# Substitutions in a nanobody designed against archaeal NusA

The target was the probable transcription termination protein NusA from Archaea.

Target sequence: MAKIKFDFDHMKFMALFEKITRTSVKDCIIDENQITFIIKWDNIGKAVGKNGSNVKLLERKLGKKIRIIKFDDDCAQFTQNLIYPLRNVMVEKEDNDIIITGPDTKTKALLIGRNSQNLRKLESILKRYFEIGDVKVQ

Starting nanobody, numbered sequentially along the chain: QVQLVESGGGLVQAGGSLRLSCAASGSVFSIGAMGWYRQAPGKERELVAAILIASGTTYYADSVKGRFTISRDNAKNTVYLQMNSLKPEDTAVYYCAALLLRPLKRYWGQGTQVTVSS

Structure prediction before any mutation:
């Protein structure tokens, strides 16, 4: 996914999300099998609902897996939130670049993805909110 | 069922301003979002600006960011599009749209012509 486009599907998903969860959504990212909602960090439990009830309802109504990610004003922390649940990964901002380190070749391959697809997507999401250069995996 | 009535279009010189209004009536309780689309001759209708009713979160197409502002009067079920620094490329029929959540359906106004001359 090279580009995130705001259109009718984004309006639909975001409006439904807010109606069901009674929270404010910041953004959503639509993939083939998954929708990721980005929310403000102080309401994540309300958005998920008791025993995940809101997520289950959203999945049924939208026909896609639902992921809820907490926005953070700290770019490195937001990067960490976006790559969850990958473990033992260090994220640092060096000058204008985001440096993701470790821990092994398998995890780095997952971060980069086929033809750097995952890395480019991560970079595009971050550039929506932050002034950054490259995202590098090492 | 929702009815949308646009107003405020017209002819304006480049660099000028217009303010579009869209009043919604009917089953307005179900409206989850409202917005403005535009369609220039020979082009597809494109989303220009939108506002989510519950949160007030706004969206703008890149081509209009910094020049256009969508706003809303909750008491009147009316949205506005303030268009500043208009360019000939903004010439189009502008359509108000409302997204109802029950049923999940988008409704359109009849459109209003905006013409920006150089």
């Amino acid at each position: 996914m090279a580009k995130i486009k705001f259109d009718f599907d984004h309006m639909k998903f975001m409006a439904l999300f807010e109606k069901i969860t009674r929270t404010s959504v910041k953004d959503c990212i639509i993939d083939e099998n998954q929708i990721t909602f980005i929310i403000k960090w102080d309401n994540i439990g309300k958005a998920v609902g008791k025993n995940g009830s809101n997520v289950k309802l959203l999945e049924r109504k939208l026909g896609k897996k639902i992921r809820i990610i907490k926005f953070d004003d700290d770019c490195a922390q937001f990067t960490q939130n976006l790559i969850y649940p990958l473990r033992n990964v260090m994220v640092e901002k060096e000058d204008n670049d985001i440096i993701i380190t470790g821990p092994d070749t398998k995890t780095k391959a997952l971060l980069i993805g086929r033809n750097s697809q995952n890395l480019r997507k991560l970079e595009s999401i971050l550039k929506r909110y932050f002034e950054i250069g490259d995202v590098k995996v090492q | 069922q929702v009815q949308l009535v646009e107003s405020g279009g017209g002819l304006v010189q480049a660099g000028g301003s217009l303010r579009l209004s869209c009043a919604a009536s009917g089953s307005v309780f179900s409206i989850g979002a409202m917005g403005w689309y535009r369609q220039a001759p020979g082009k597809e209708r494109e989303l220009v600006a939108a506002i989510l009713i519950a949160s007030g979160t706004t969206y703008y197409a890149d081509s209009v960011k910094g020049r256009f502002t969508i706003s809303r009067d909750n008491a009147k079920n009316t949205v506005y599009l303030q268009m500043n620094s208009l360019k000939p490329e903004d010439t189009a029929v502008y359509y108000c749209a409302a997204l109802l959540l029950r049923p999940l359906k988008r409704y359109w106004g009849q459109g209003t012509q905006v013409t920006v001359s150089s």

All structures and outcomes were computational predictions, and none was measured in an assay.

## Ala33→Ser

Ala33→Ser in CDR1 brought a large loss in predicted binding. The alanine had only grazed target Met11, yet with serine the complex could not be modelled confidently. A hydroxyl may have been poorly tolerated beside the nonpolar methionine.

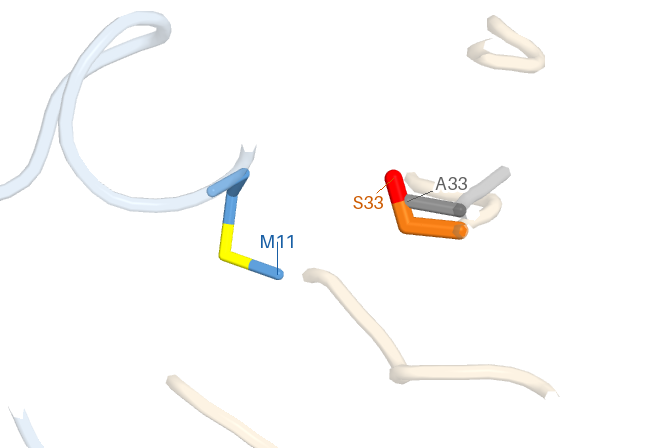
Ala33→Ser beside target Met11, with the old side chain gray, the new one orange and target residues blue. Throughout, dashed lines are the polar contacts of just the one model drawn; the text follows the consensus of the predictions, so the two can differ.

## Thr57→Phe

For the CDR2 variant Thr57→Phe, the computed result was a gain over the parent. Threonine had made marginal contact with target Glu18 and Val25, whereas phenylalanine packed against Phe6 and Met14. The ring probably helped by reaching this hydrophobic pair. The variant became the parent.

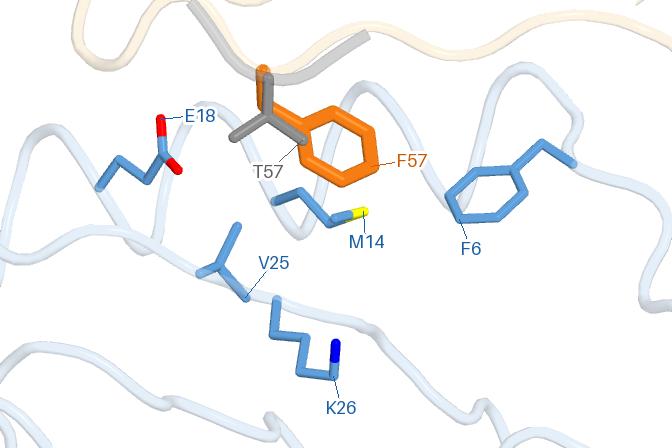
Thr57→Phe with target Phe6, Met14, Glu18 and Val25.

## Leu99→Lys

When Leu99→Lys was introduced into CDR3, predicted binding was severely impaired. Leucine had rested against Phe8, Met11 and Lys12 of the target helix, and the variant gave no reliable complex. A positive charge was presumably ill suited to a largely nonpolar site bordered by another lysine.

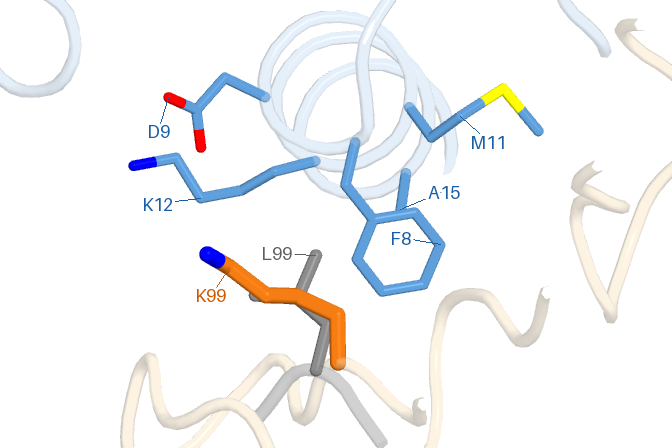
Leu99→Lys with target Phe8, Met11 and Lys12.

## Tyr59→Phe

Tyr59→Phe in CDR2 made no appreciable difference to predicted binding. Both rings lay against target Phe6, which binder Ala50 also contacted in the variant. The hydroxyl thus appeared dispensable in this parent. Tyr59 was retained.

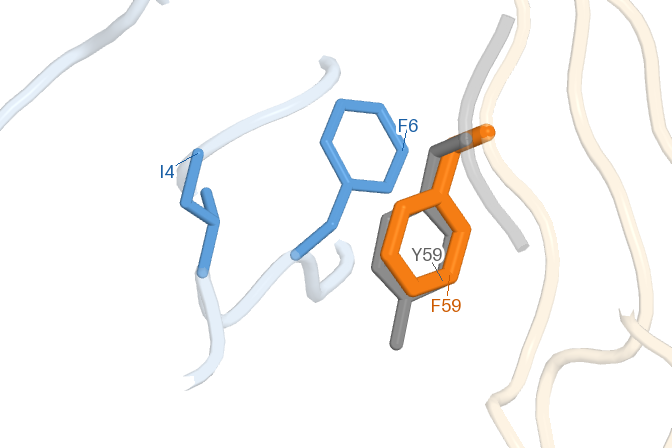
Tyr59→Phe with target Ile4 and Phe6.

## Leu99→Arg

Relative to the parent, Leu99→Arg was ranked far lower in predicted binding. As with lysine, no confident arrangement replaced the one in which leucine met target Phe8, Met11 and Lys12. The two results suggested that this site needed a hydrophobic side chain rather than a long, basic one.

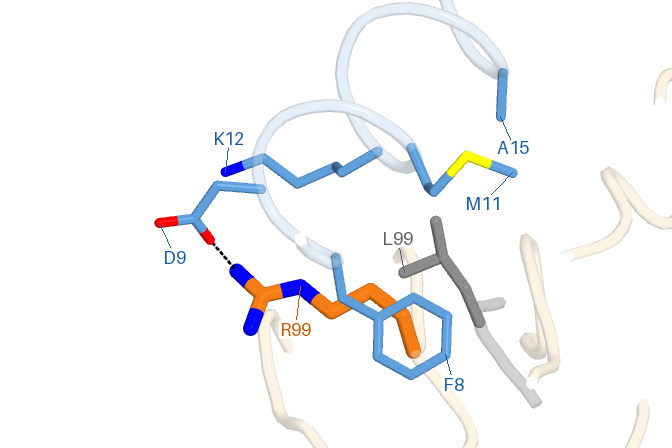
Leu99→Arg with target Phe8, Met11 and Lys12.

## Tyr59→Val

Tyr59→Val was predicted to leave the nanobody a poorer binder. Valine still reached target Phe6, but binder Leu99 lost its packing against Met11. Because phenylalanine had been tolerated here, the ring's broad surface probably mattered more than hydrophobicity alone.

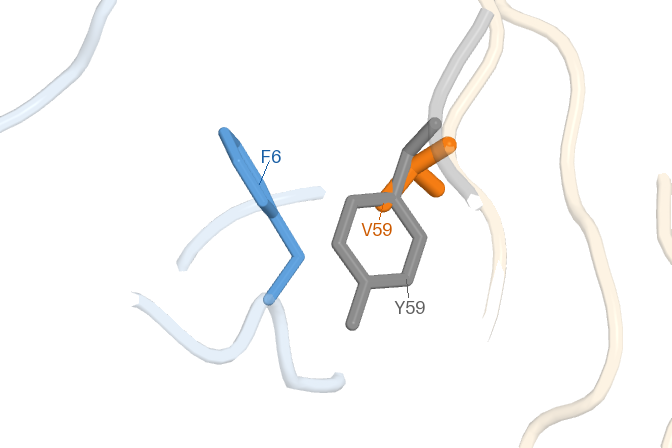
Tyr59→Val with target Phe6.

## Gly32→Thr

The modelled consequence of Gly32→Thr in CDR1 was a loss of binding strength. Both residues only brushed target Ala15, so the contacts did not explain the result. A β-branched residue may have restricted a loop conformation available to glycine.

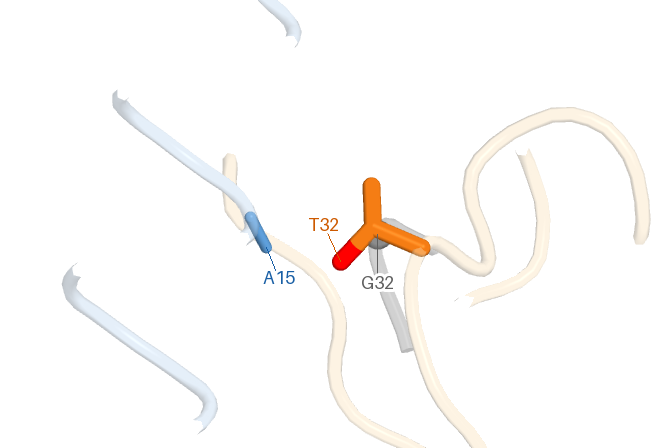
Gly32→Thr with target Ala15.

## Leu101→Lys

For the CDR3 variant Leu101→Lys, predicted binding fell far below that of the parent. Leucine had covered Ala15, Leu16 and Lys19 on the target helix, whereas the variant could not be placed with confidence. Lysine likely sacrificed hydrophobic packing while bringing a like charge near Lys19.

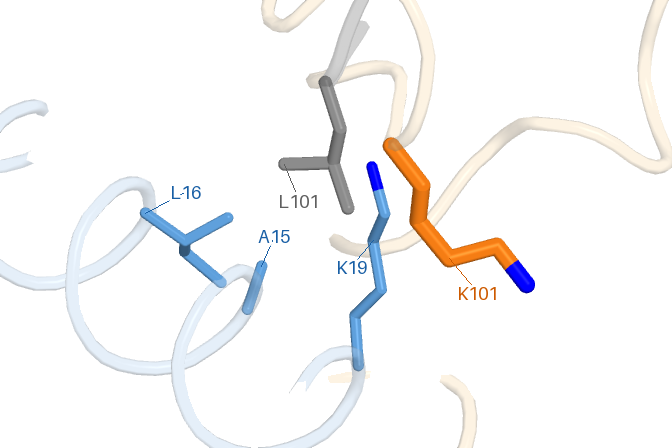
Leu101→Lys with target Ala15, Leu16 and Lys19.

## Tyr59→Glu

Introducing Tyr59→Glu impaired predicted binding. Glutamate stayed against target Phe6, and binder Ala50 gained contact with that ring, but binder Phe57 lost it. Binder Arg102 also came close to the similarly charged target Lys19. As with valine, the result suggested that an aromatic residue was the better partner for Phe6.

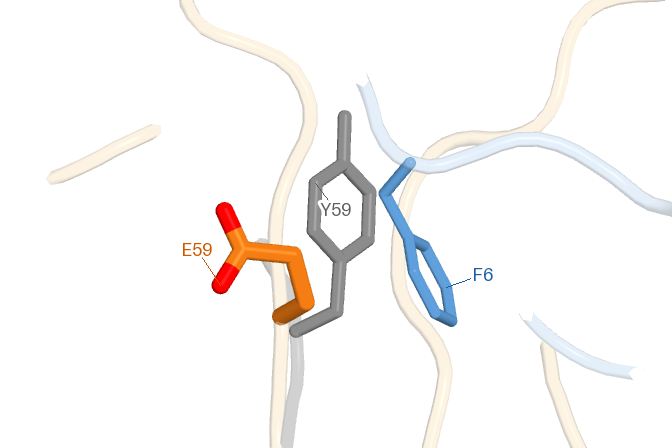
Tyr59→Glu with target Phe6.

## Ala54→Phe

Ala54→Phe in CDR2 was predicted to make binding stronger. Alanine had scarcely reached target Glu18, whereas phenylalanine packed against Glu18 and against Arg22 and Thr23 in the following loop. Binder Ser55 also gained a backbone hydrogen bond to Glu18. The ring probably exploited the aliphatic portions of these polar residues. This variant became the parent.

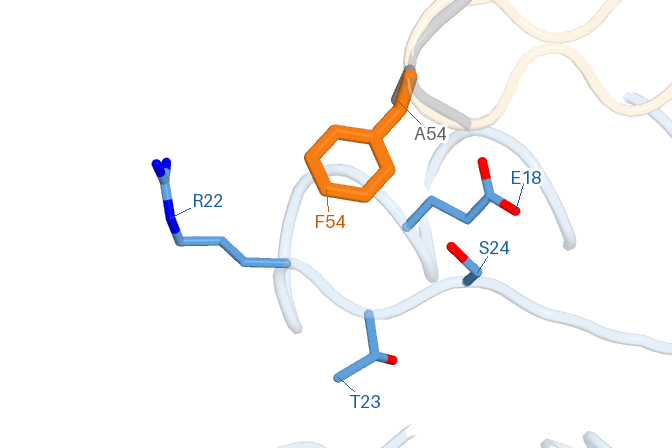
Ala54→Phe with target Glu18, Arg22 and Thr23.

## Phe57→Ile

Compared with the parent, Phe57→Ile ranked much lower in computed binding. Isoleucine gave up the packing against target Phe6 and Met14 and, like the original threonine, only skimmed Glu18 and Val25. Binder Tyr59 picked up Met14, but Ser55 lost its backbone hydrogen bond to Glu18. Both β-branched residues apparently lacked the reach of the ring.

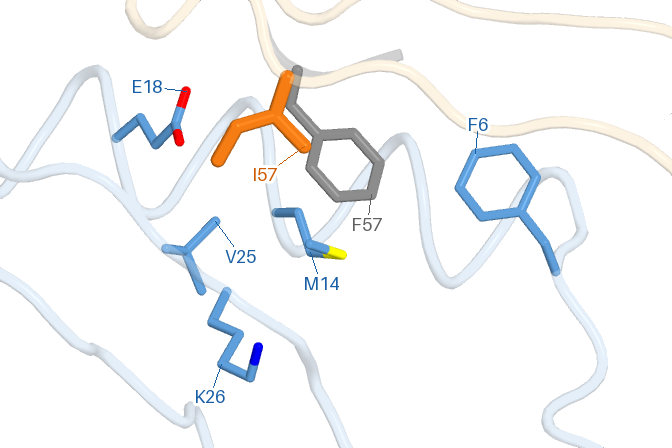
Phe57→Ile with target Phe6, Met14, Glu18 and Val25.

## Leu104→His

Leu104→His in CDR3 was predicted to leave a much poorer binder. Leucine had lain against target Lys12, presumably along its hydrocarbon stem, and histidine yielded no dependable model of the complex. The more polar, planar imidazole may have been a poor match for that surface.

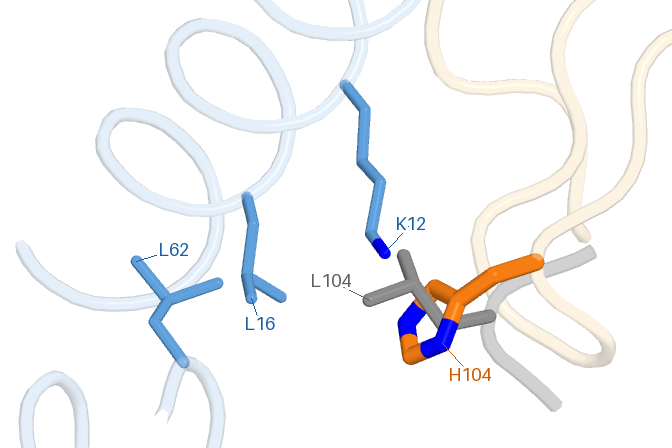
Leu104→His with target Lys12, Leu16 and Leu62.

## Phe54→Lys

Phe54→Lys resulted in a loss of predicted binding. The packing against target Glu18, Arg22 and Thr23 shrank to a glancing contact with Glu18, and no salt bridge appeared despite the opposite charges. Taken with the alanine result, this suggested that covering the surface mattered more than complementing its acidic residue.

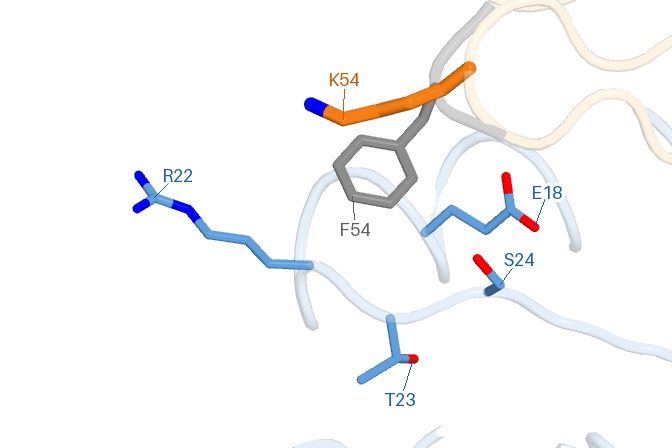
Phe54→Lys with target Glu18, Arg22 and Thr23.

## Leu52→Met

For the CDR2 variant Leu52→Met, the prediction was a large loss relative to the parent. Leucine had packed against target Met14, and methionine additionally reached Phe6 and Ala15. However, binder Phe57 left Phe6 and Met14 for Val25, Lys26 and Trp41, and binder Ser55 lost its backbone hydrogen bond to Glu18. The longer side chain seemed to have gained its contacts by displacing a more valuable neighbour.

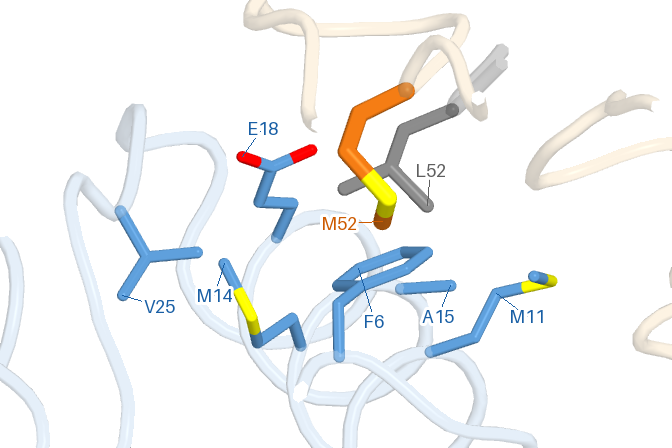
Leu52→Met with target Phe6, Met14, Ala15 and Val25.

## Ala50→Phe

With Ala50→Phe introduced into CDR2, predicted binding improved greatly. Alanine had been only loosely in touch with target Met11, whereas phenylalanine packed against both Phe6 and Met11, probably filling a hydrophobic gap. Binder Leu52 gained contact with Glu18, and binder Tyr59 packed against Lys5 and hydrogen-bonded to the Phe6 backbone, although framework Leu47 lost contact with Phe6. The variant was carried forward as the parent.

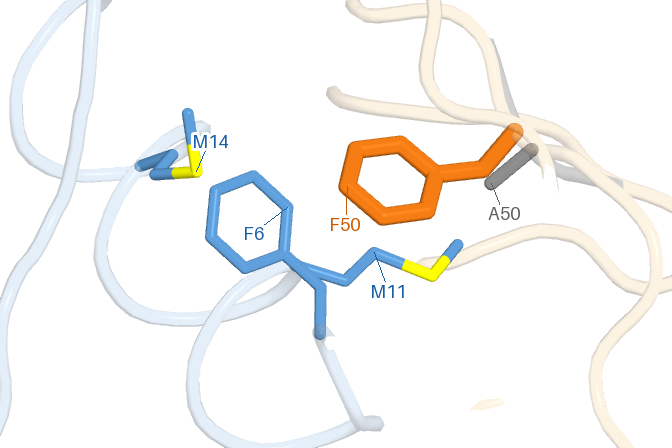
Ala50→Phe with target Phe6, Met11 and Met14.

## Phe50→Tyr

Phe50→Tyr was predicted to make binding far weaker. Tyrosine kept the contact with target Met11 and formed a hydrogen bond to His10, but no longer packed against Phe6. Binder Ser55, Phe57 and Tyr59 also lost their packing against Ser24, Phe6 and Lys5, respectively. Accommodating the hydroxyl probably shifted the ring and its neighbours, at a cost that the new bond did not repay.

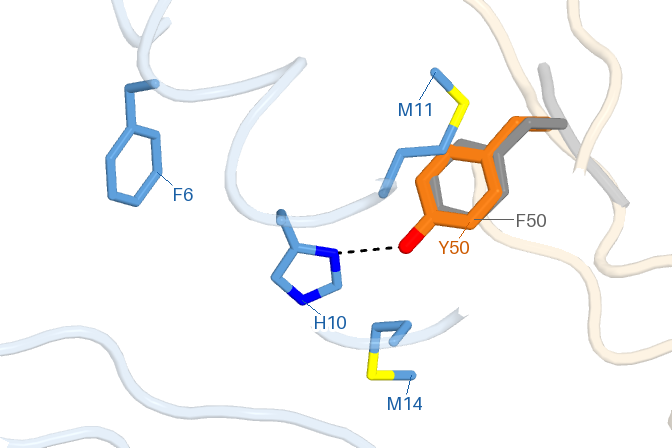
Phe50→Tyr with target Phe6, His10 and Met11.

## Final design

The best design combined Thr57→Phe, Ala54→Phe and Ala50→Phe, all in CDR2. Its predicted binding was far better than that of the starting nanobody, and its interface was modelled with confidence.

Final sequence: QVQLVESGGGLVQAGGSLRLSCAASGSVFSIGAMGWYRQAPGKERELVAFILIFSGFTYYADSVKGRFTISRDNAKNTVYLQMNSLKPEDTAVYYCAALLLRPLKRYWGQGTQVTVSS

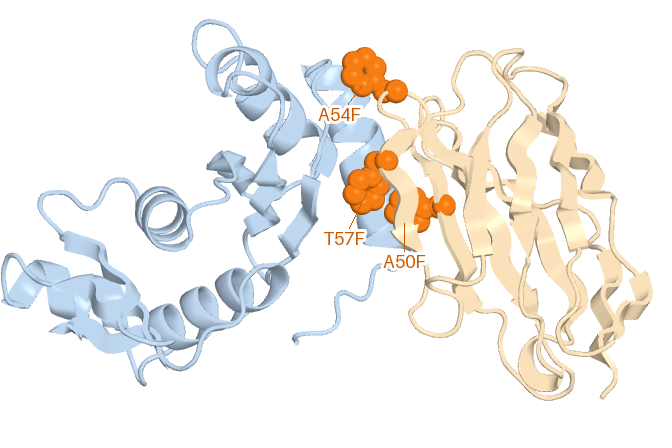
The final complex, with the target pale blue, the binder pale orange and the side chains that differ from the start as orange spheres.

## What the predictions favored against NusA

The predictions favored hydrophobic coverage of the target helix from Phe8 to Lys19 and of its flanking loops. In CDR2, this meant phenylalanine at position 50 against target Phe6 and Met11, at 57 against Phe6 and Met14, and at 54 against Glu18, Arg22 and Thr23. Leucine at 52 covered Met14, Ala15 and Glu18 while leaving room for Phe57, and binder Ser55 hydrogen-bonded to Glu18. Position 59 preferred an aromatic ring beside Phe6. Phenylalanine matched tyrosine there, but was tested only before the Tyr59 hydrogen bond appeared.

In CDR3, leucine was favored at 99 against target Phe8, Met11 and Lys12, at 101 against Ala15, Leu16 and Lys19, and at 104 against Lys12. In CDR1, the small Gly32 and Ala33 were best left unchanged.

The models disfavored charged replacements at 54, 59, 99 and 101, histidine at 104, added hydroxyls at 33 and 50, β-branched residues at 32, 57 and 59, and methionine at 52. Extra contacts were predicted to help where a nonpolar ring occupied unused space, but not where they came at the expense of the aromatic packing around target Phe6.